Researcher: The target is a GH10 domain-containing protein from Brassica, possibly just one domain of it: MLGVNASSRFYNLAYKLDPDVTLFVNEYNTIENPGGVTATPVKEKMEEILAYQGNENIKGAIGAQGHFSPTQPNIAYMRSALDTLGSLGLPVWITELDMPKCPNQAKYMEEILREAYSHPAVEGIIIFAGPEVIGFGQADTRGQGLQQHGDRRCN

The starting minibinder is: GIKYVMIIIILNKEKKYVRIIIIQEDEDGKIKVYDLIIPYDDDDDDDRDSDEIIDAVTKIVNLAINNEPLGEVTISGKDGTILAKLKVN

A model of the two together, with the target as the first chain:
């Protein structure tokens, strides 16, 4: 079966090229809500990579992308998911933290940042914002702004 | 105004600091970089500066993603000690 150990072999090659670099498994929908890619499969993927012959000394880390919906974040789930990702004792980074523009965005970002900052496994947070997301350009406001097609109201 | 922002927050628990790197690109392609290091005193039973630091981090992030001026931000500990200043330019 071709590709069964493809990820492990790729990590082995990268390790041989530079054994001092930290190598990430980075995934989406791990900490945001239970309906997506959950934390356990990501943890198990890292375990499989590190168990492969020649990978025992890889400096591993886990990336959680952190693409949150513009709704009240589920902080209890986020904490539980981060506990799972951190259970290997490897660093966890939130690698692509974002949230679409919404009336409560600042409040929700505060809740997320506070949880990430305080979690013992989290060692870094990366946020990128461009013109179409928040504050740097025009956000899509059809759900918040007035759109007049007949008698329809947004929000 | 600002076209792109990247914020990198490094939580170095071993050396007890938070590092915040902010990279901004304006509409003319001009890039500004801010690099702020916030040392703190943190032990298991008394995280005296943690709330002040996360409040400041949150403020900086929310200003940046909402295209608001960062200005001068002073980060102070619970006793009023200045932990760090973010300088404009």
């Amino acid at each position: 079966m071709l590709g069964v150990n493809a990820s492990s072999r790729f990590y082995n090659l990268a390790y041989k090229l530079d054994p001092d670099v930290t190598l990430f498994v980075n995934e989406y929908n791990t900490i945001e809500n239970p309906g997506g890619v959950t934390a356990t499969p990501v943890k198990e993927k890292m375990e499989e990579i590190l168990a492969y012959q020649g990978n025992e000394n890889i400096k591993g880390a886990i990336g959680a992308q952190g693409h949150f919906s513009p709704t009240q974040p589920n902080i209890a789930y986020m904490r539980s998911a981060l506990d799972t990702l951190g259970s290997l004792g490897l660093p966890v980074w939130i690698t692509e933290l974002d949230m679409p523009k919404c009336p409560n965005q600042a409040k929700y970002m505060e809740e997320i940042l506070r949880e990430a900052y305080s979690h013992p496994a989290v060692e870094g947070i990366i946020i990128f914002a461009g013109p179409e997301v928040i504050g740097f350009g025009q956000a899509d406001t059809r759900g918040q702004g007035l759109q007049q097609h007949g008698d329809r109201r947004c929000n | 105004g600002i076209k792109y922002v990247m914020i990198i927050i490094i939580l170095n628990k071993e050396k007890k600091y938070v590092r915040i790197i902010i990279i901004q690109e304006d509409e003319d392609g001009k890039i500004k970089v801010y690099d702020l290091i916030i040392p703190y005193d943190d032990d298991d039973d008394d995280d005296r500066d943690s709330d002040e630091i996360i409040d400041a981090v949150t403020k900086i992030v929310n200003l940046a993603i909402n295209n608001e001026p960062l200005g001068e931000v002073t980060i102070s500990g619970k006793d009023g000690t200045i932990l760090a200043k973010l300088k404009v330019n």

Modeller: Every structure and outcome here comes from computational prediction, with nothing measured in an experiment.

Researcher: The first step mutates the binder with V5Y and I53L. V5, on the first strand, forms a backbone hydrogen bond with target A129, and helix residue I53 rests against target Y117. What happens?

Modeller: The modelled interaction gets weaker, so the starting design stays as the current lead. Y5 keeps the bond and also leans on A129, while L53 still meets Y117. These contacts don't explain the decline.

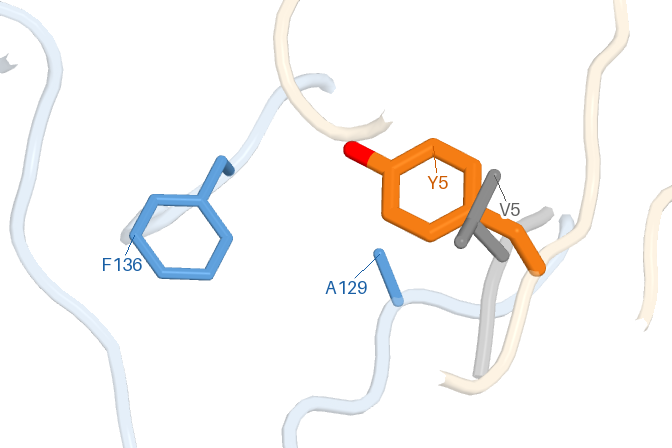
V5Y near target A129 and F136, with the old side chain gray, the new one orange and target residues blue. Each close-up shows one of several predicted models, with close polar atoms joined by dashes; some don't hold up in repeat predictions, and the text doesn't count them.

Researcher: What about I8M and I54G? Strand residue I8 lies against target W93 and I126, and helix residue I54 against target R114 and Y117.

Modeller: Predicted binding weakens, and both are dropped. M8 keeps the same partners, but G54 hardly reaches the target helix. Glycine removes a hydrophobic side chain and tends to destabilize helices, so it is the likelier cause.

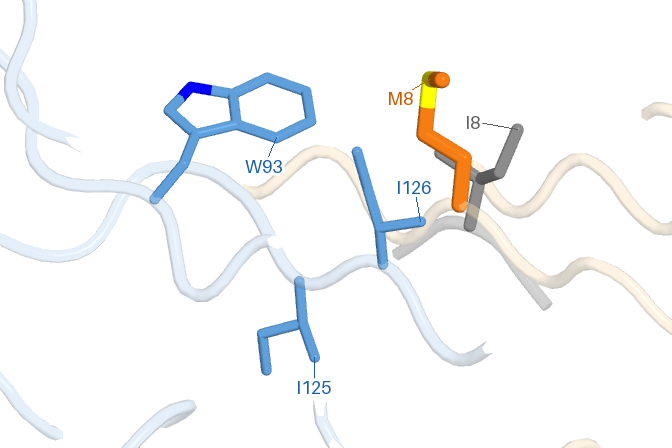
I8M with target W93, I125 and I126.

Researcher: Next are L11K and T58I. L11 touches target Y117, V122 and E123, pairing with E123's backbone. T58, in the helix, touches target E110.

Modeller: This pair strengthens the modelled interaction and gives a new lead. K11 keeps those contacts and adds hydrogen bonds to the backbone of target Y117, H119 and V122. Lysine plausibly suits the spot because its carbon chain packs while its amine reaches carbonyls at the helix end. I58 adds contact with target R114, and the pose shifts, so the credit can't be divided.

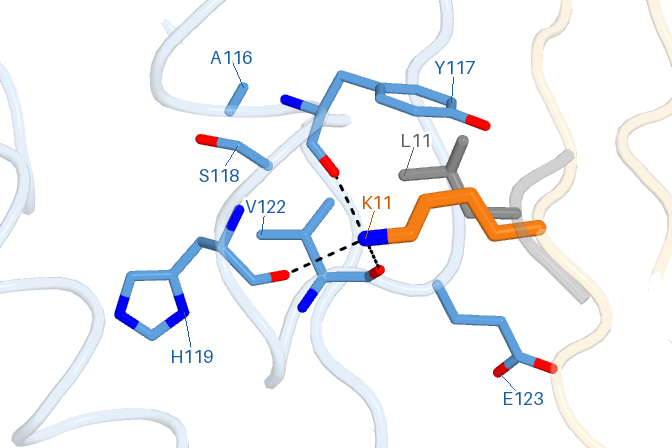
L11K among target Y117, H119, V122 and E123.

Researcher: On that design, how do M6E and I65M fare? M6 sits against target F128. Helix residue I65 touches target F136 and has a backbone bond to target G135.

Modeller: The modelled interaction gets stronger, and both carry forward. E6 touches target I126 as well as F128. M65 lies against target K101, Q105, A129 and G130, where its flexible chain may fit well. The binder also repositions, and its Y40 gains a hydrogen bond to target Y117, so several changes could contribute.

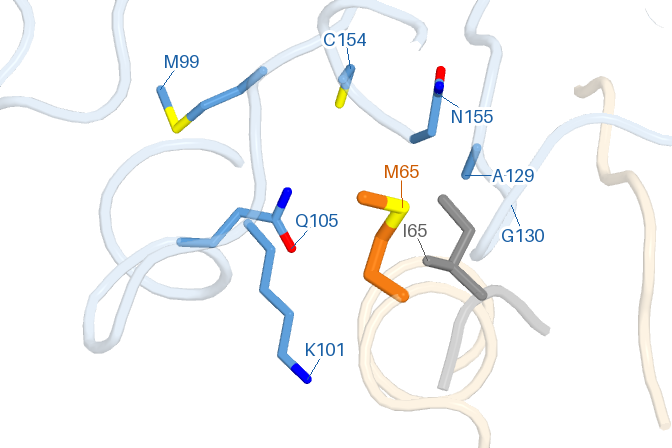
I65M near target K101, Q105, A129 and G130, with the old binder laid onto the new pose.

Researcher: Now V5T and K11E. V5 both bonds to and rests on target A129, and K11 has its hydrogen bonds around the helix end.

Modeller: The prediction is for weaker binding, leaving the lead unchanged. T5 retains only its backbone bond, as does E11 with target E123. Glutamate cannot donate hydrogen bonds to carbonyls as lysine does, which probably matters, though the lost packing at position 5 may count too.

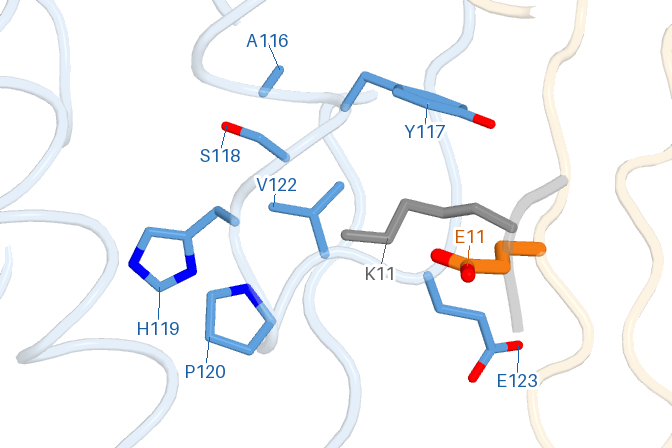
K11E with target Y117, H119, V122 and E123.

Researcher: And I58E with V61I, both in the helix? I58 contacts target A106, E110 and L113, and V61 contacts target A129.

Modeller: The modelled interaction is about the same, so neither is adopted. E58 loses L113, while I61 gains target I127. A loss and a gain may be cancelling.

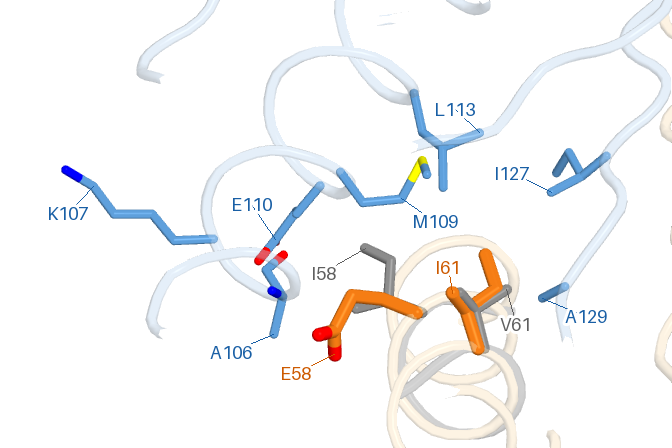
I58E and V61I with target A106, E110, L113, I127 and A129.

Researcher: Suppose K11E comes with V5I, again replacing the valine on target A129 and the lysine at the target's helix end?

Modeller: Here the modelled interaction gets far weaker, and the lead stands. I5 preserves valine's contacts, but E11 again keeps only its backbone bond. The pose shifts, and binder I9 and Y40 lose target Y117. K11E is the common suspect, although it never appears alone.

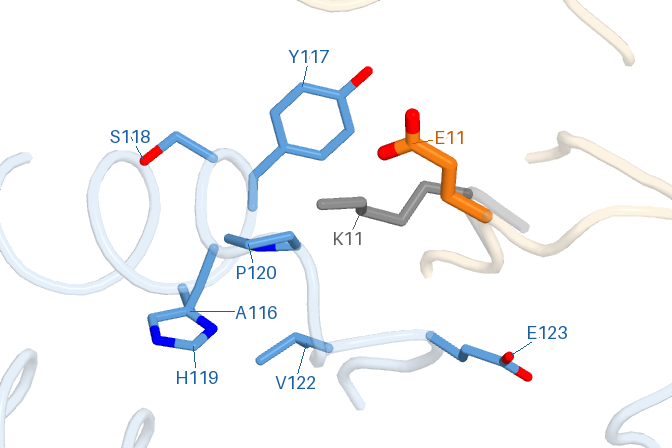
K11E beside target Y117, H119, P120, V122 and E123.

Researcher: What do K3L and I10Y do? Both are on the first strand, where K3 only grazes target P131 and E132, and I10 touches target W93.

Modeller: They make the modelled interaction stronger and join the current lead. L3 remains marginal, whereas Y10 spans target W93 and E123. Binder I8 regains contact with W93, and binder N12 hydrogen-bonds to E123. The broad aromatic ring seems the likelier contributor, but it isn't isolated.

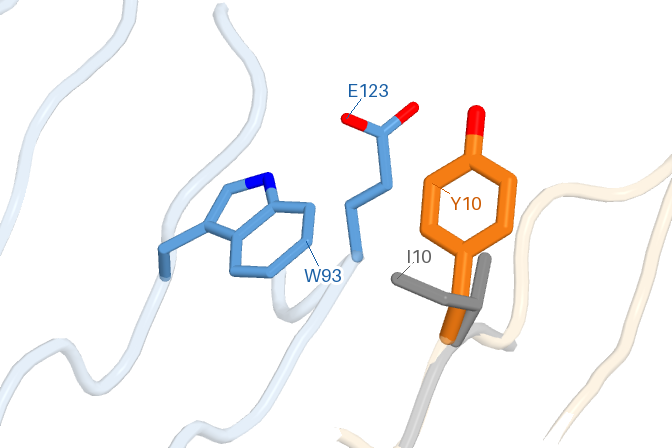
I10Y with target W93 and E123.

Researcher: Take V5T with I54L. V5 still rests on target A129, and I54 now touches target L113, R114 and Y117.

Modeller: Predicted binding falls, so both are discarded. T5 loses its packing and L54 loses L113. The pose moves, and binder K11 gives up its bonds to target H119 and V122. Either mutation could disturb the fit.

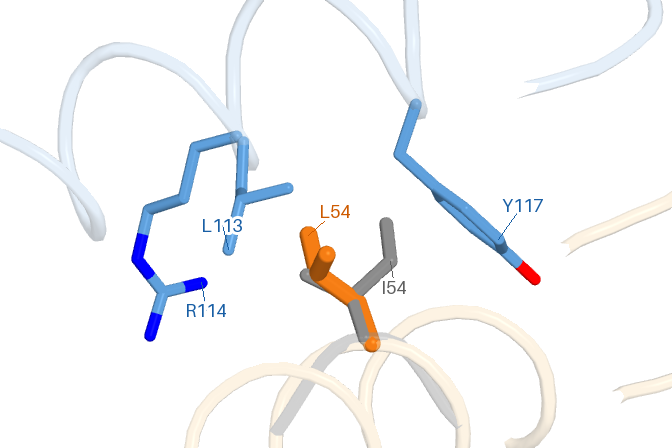
I54L with target L113, R114 and Y117, the old binder laid onto the new pose.

Researcher: How about I8R and L83K? I8 lies against target W93 and I126, while L83, on the fifth strand, has no lasting contact with the target.

Modeller: A large drop in the modelled interaction rules them out. R8 keeps I126 but loses W93, and K83 stays off the interface. A charged side chain probably suits this hydrophobic patch poorly, though L83K could affect the binder's own fold.

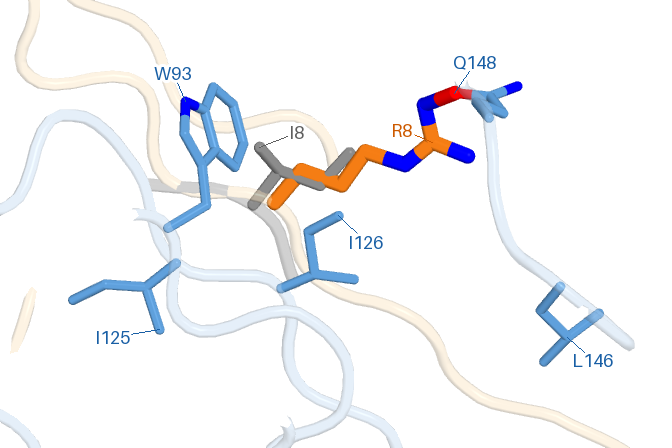
I8R near target W93, I125 and I126.

Researcher: Then Y17R with I54L? Y17, on the second strand, makes no regular target contact, and I54 sits on target L113, R114 and Y117.

Modeller: The lead is kept, as the modelled interaction weakens. R17 makes no regular contact either. L54 again loses L113, and the pose shifts, costing binder N12 its bond to target E123. Leucine's different branching may fit this helix face less well.

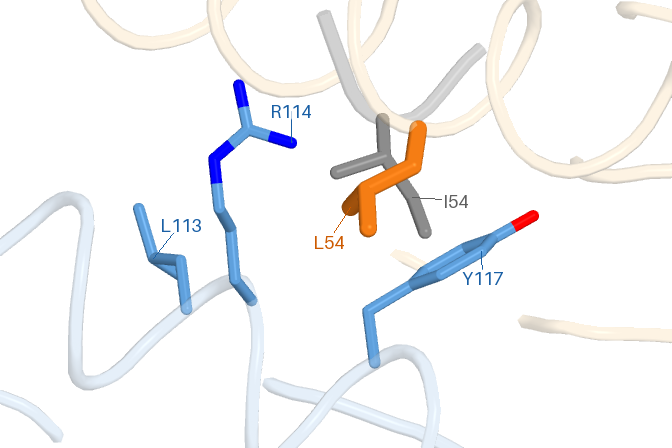
I54L against target L113, R114 and Y117, with the old binder laid onto the new pose.

Researcher: What if that same isoleucine changes, I54L, alongside I75E? I75 is on the fourth strand, without consistent target contact.

Modeller: Binding is again predicted to be weaker, and neither is retained. E75 stays out of contact, and L54 once more misses target L113. The same loss with different companions points toward isoleucine's shape, though a charge at 75 might also unsettle the fold.

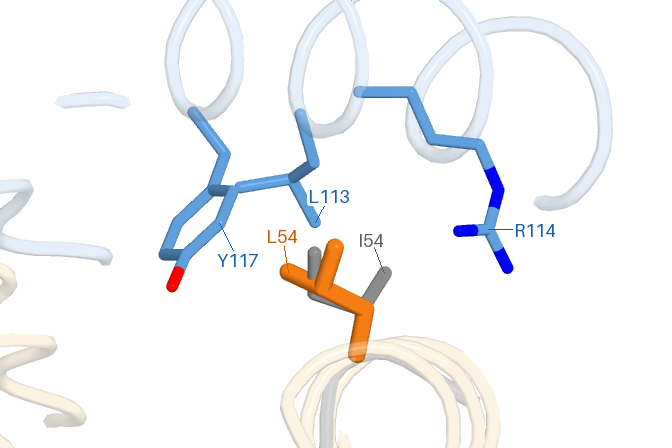
I54L beside target L113, R114 and Y117.

Researcher: Consider I8L and N12V. I8 touches target W93 and I126, and its strand neighbour N12 hydrogen-bonds to target E123.

Modeller: The modelled interaction gets weaker, so the lead holds. L8 loses W93, and V12, lacking a polar side chain, has no dependable contact. Binder K11 also lets go of target Y117. This end of the strand seems to need both close packing and hydrogen bonds.

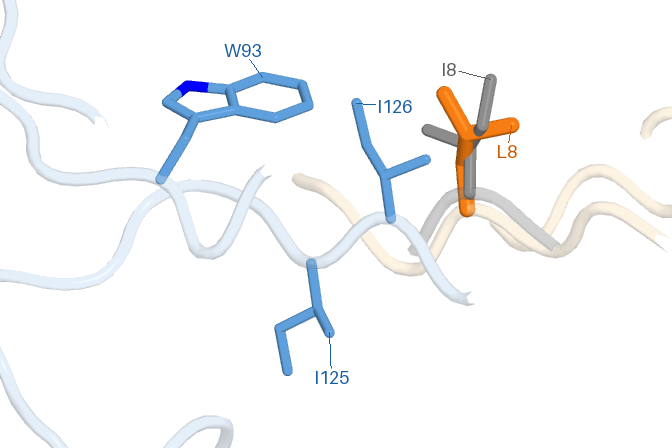
I8L with target W93, I125 and I126.

Researcher: What comes of I2N and E6Q? I2 just brushes target P131, and E6 lies against target I126 and F128.

Modeller: The modelled interaction is essentially unchanged, and so is the lead. N2 settles against P131, and Q6 keeps glutamate's partners, although binder Y4 and V5 lose some packing. The negative charge at position 6 appears dispensable.

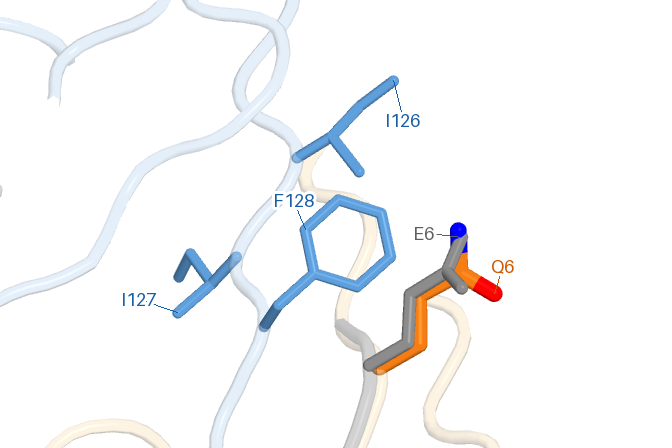
E6Q with target I126, I127 and F128.

Researcher: Now Y10L and I58E. Y10 spans target W93 and E123, and I58 touches target A106 and E110.

Modeller: Together they leave the modelled interaction far weaker and are rejected. Both keep their partners, but E58 puts a negative charge near E110, and binder Y40 and D42 lose contacts with target Y117. Repulsion may contribute, yet I58E was tolerated alongside V61I, so the loss of the aromatic ring may matter as well.

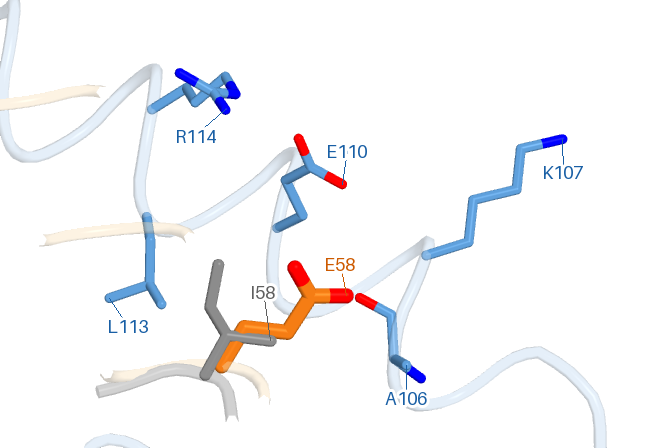
I58E near target A106, K107, E110 and R114.

Researcher: And Y10L paired with E6L? That replaces the tyrosine on target W93 and E123, and the glutamate on target I126 and F128.

Modeller: Weaker binding is predicted, so the lead stays. L6 keeps only F128 and L10 only W93. The pose shifts, and binder N12 loses its bond to E123. Both leucines may cover too little of the target's strands.

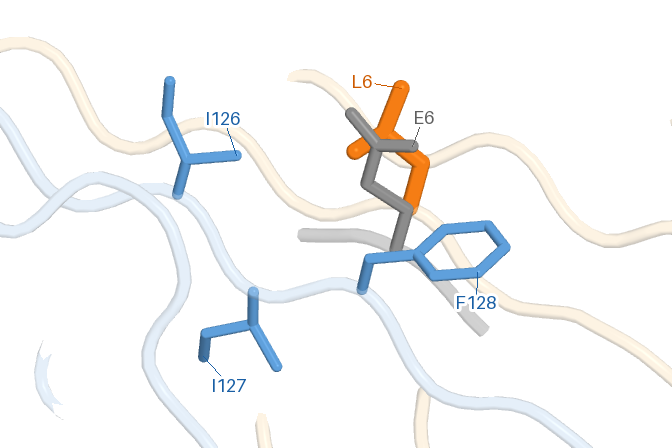
E6L with target I126, I127 and F128.

Researcher: What about Y10I and M65I, which restore the starting residues? Y10 touches target W93 and E123, and M65 touches target K101, Q105, A129 and G130.

Modeller: The modelled interaction weakens, and the reversions are dropped. I10 loses E123, I65 loses G130, and binder I8 slips off W93. The shorter side chains probably lack the reach, though their separate effects are unknown.

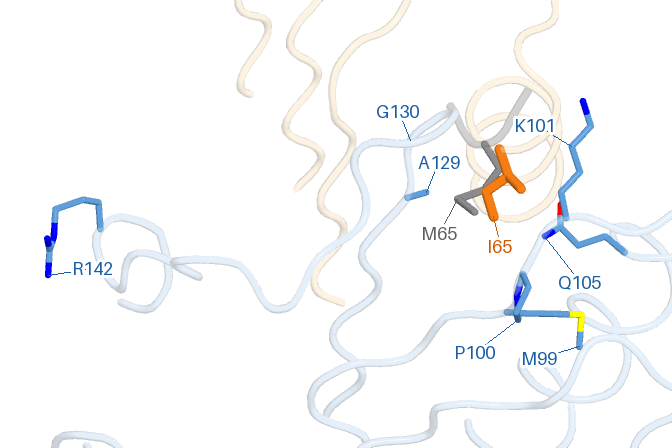
M65I near target K101, Q105, A129 and G130.

Researcher: How do L3I and S50E fare? L3 skims target G130 and P131, and S50, in the helix, touches target Y117.

Modeller: They lower the predicted binding and aren't kept. I3 remains peripheral, and E50 still touches Y117, so the contacts offer no clear reason.

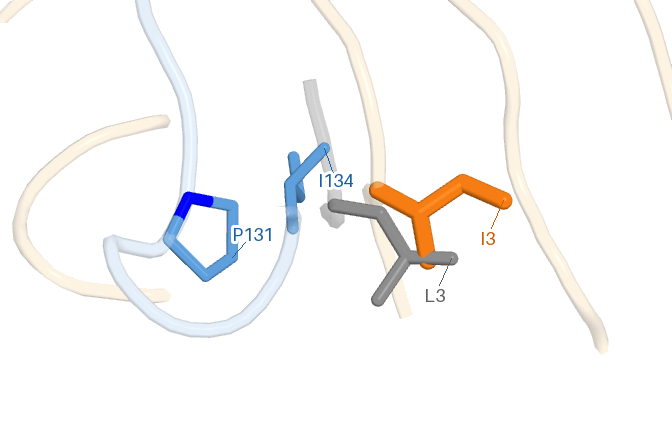
L3I near target P131 and I134.

Researcher: Which design comes out best overall?

Modeller: The one carrying K3L, M6E, I10Y, L11K, T58I and I65M. Its modelled interaction is far stronger than the starting design's, and the interface is predicted with confidence. Its sequence is: GILYVEIIIYKNKEKKYVRIIIIQEDEDGKIKVYDLIIPYDDDDDDDRDSDEIIDAVIKIVNLAMNNEPLGEVTISGKDGTILAKLKVN

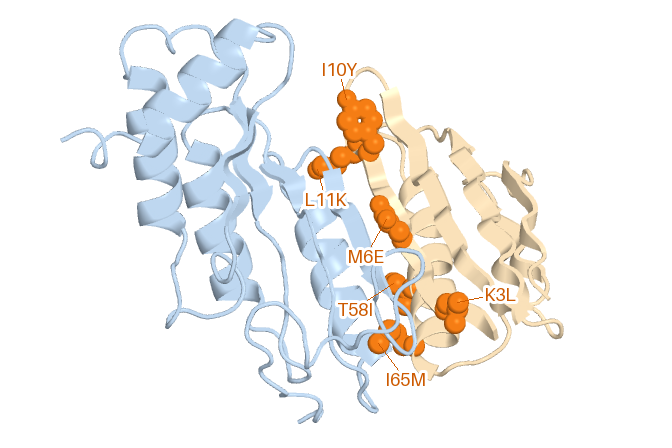
The final complex, with the target pale blue, the binder pale orange and side chains that differ from the start as orange spheres.

Researcher: So what does this target want from a binder?

Modeller: The predictions favor a strand whose positions 5, 7, 9 and 11 pair with the backbone of target A129, I127, I125 and E123. Along it, they favor valine at 5, glutamate or glutamine at 6, isoleucine at 7 to 9, and tyrosine at 10, with positions 8 and 10 covering target W93. Lysine at 11 bonds to the target's helix end, and asparagine at 12 to target E123.

Beside that strand, they favor a helix with hydrophobic side chains: I54 on target L113, R114 and Y117, I58 on target A106 and E110, V61 on target A129, and a long methionine at 65. Binder D55 forms a salt bridge with target R114, while binder Y40 and D42 hydrogen-bond to target Y117.

Since mutations came in pairs, individual preferences remain inferences. The predictions argue most against glutamate at 11 and arginine at 8, and for caution with glutamate at 58. They also disfavor glycine at 54, isoleucine at 10 and leucine at 8, 10 or 54, which suggests that shape matters here as well as hydrophobicity.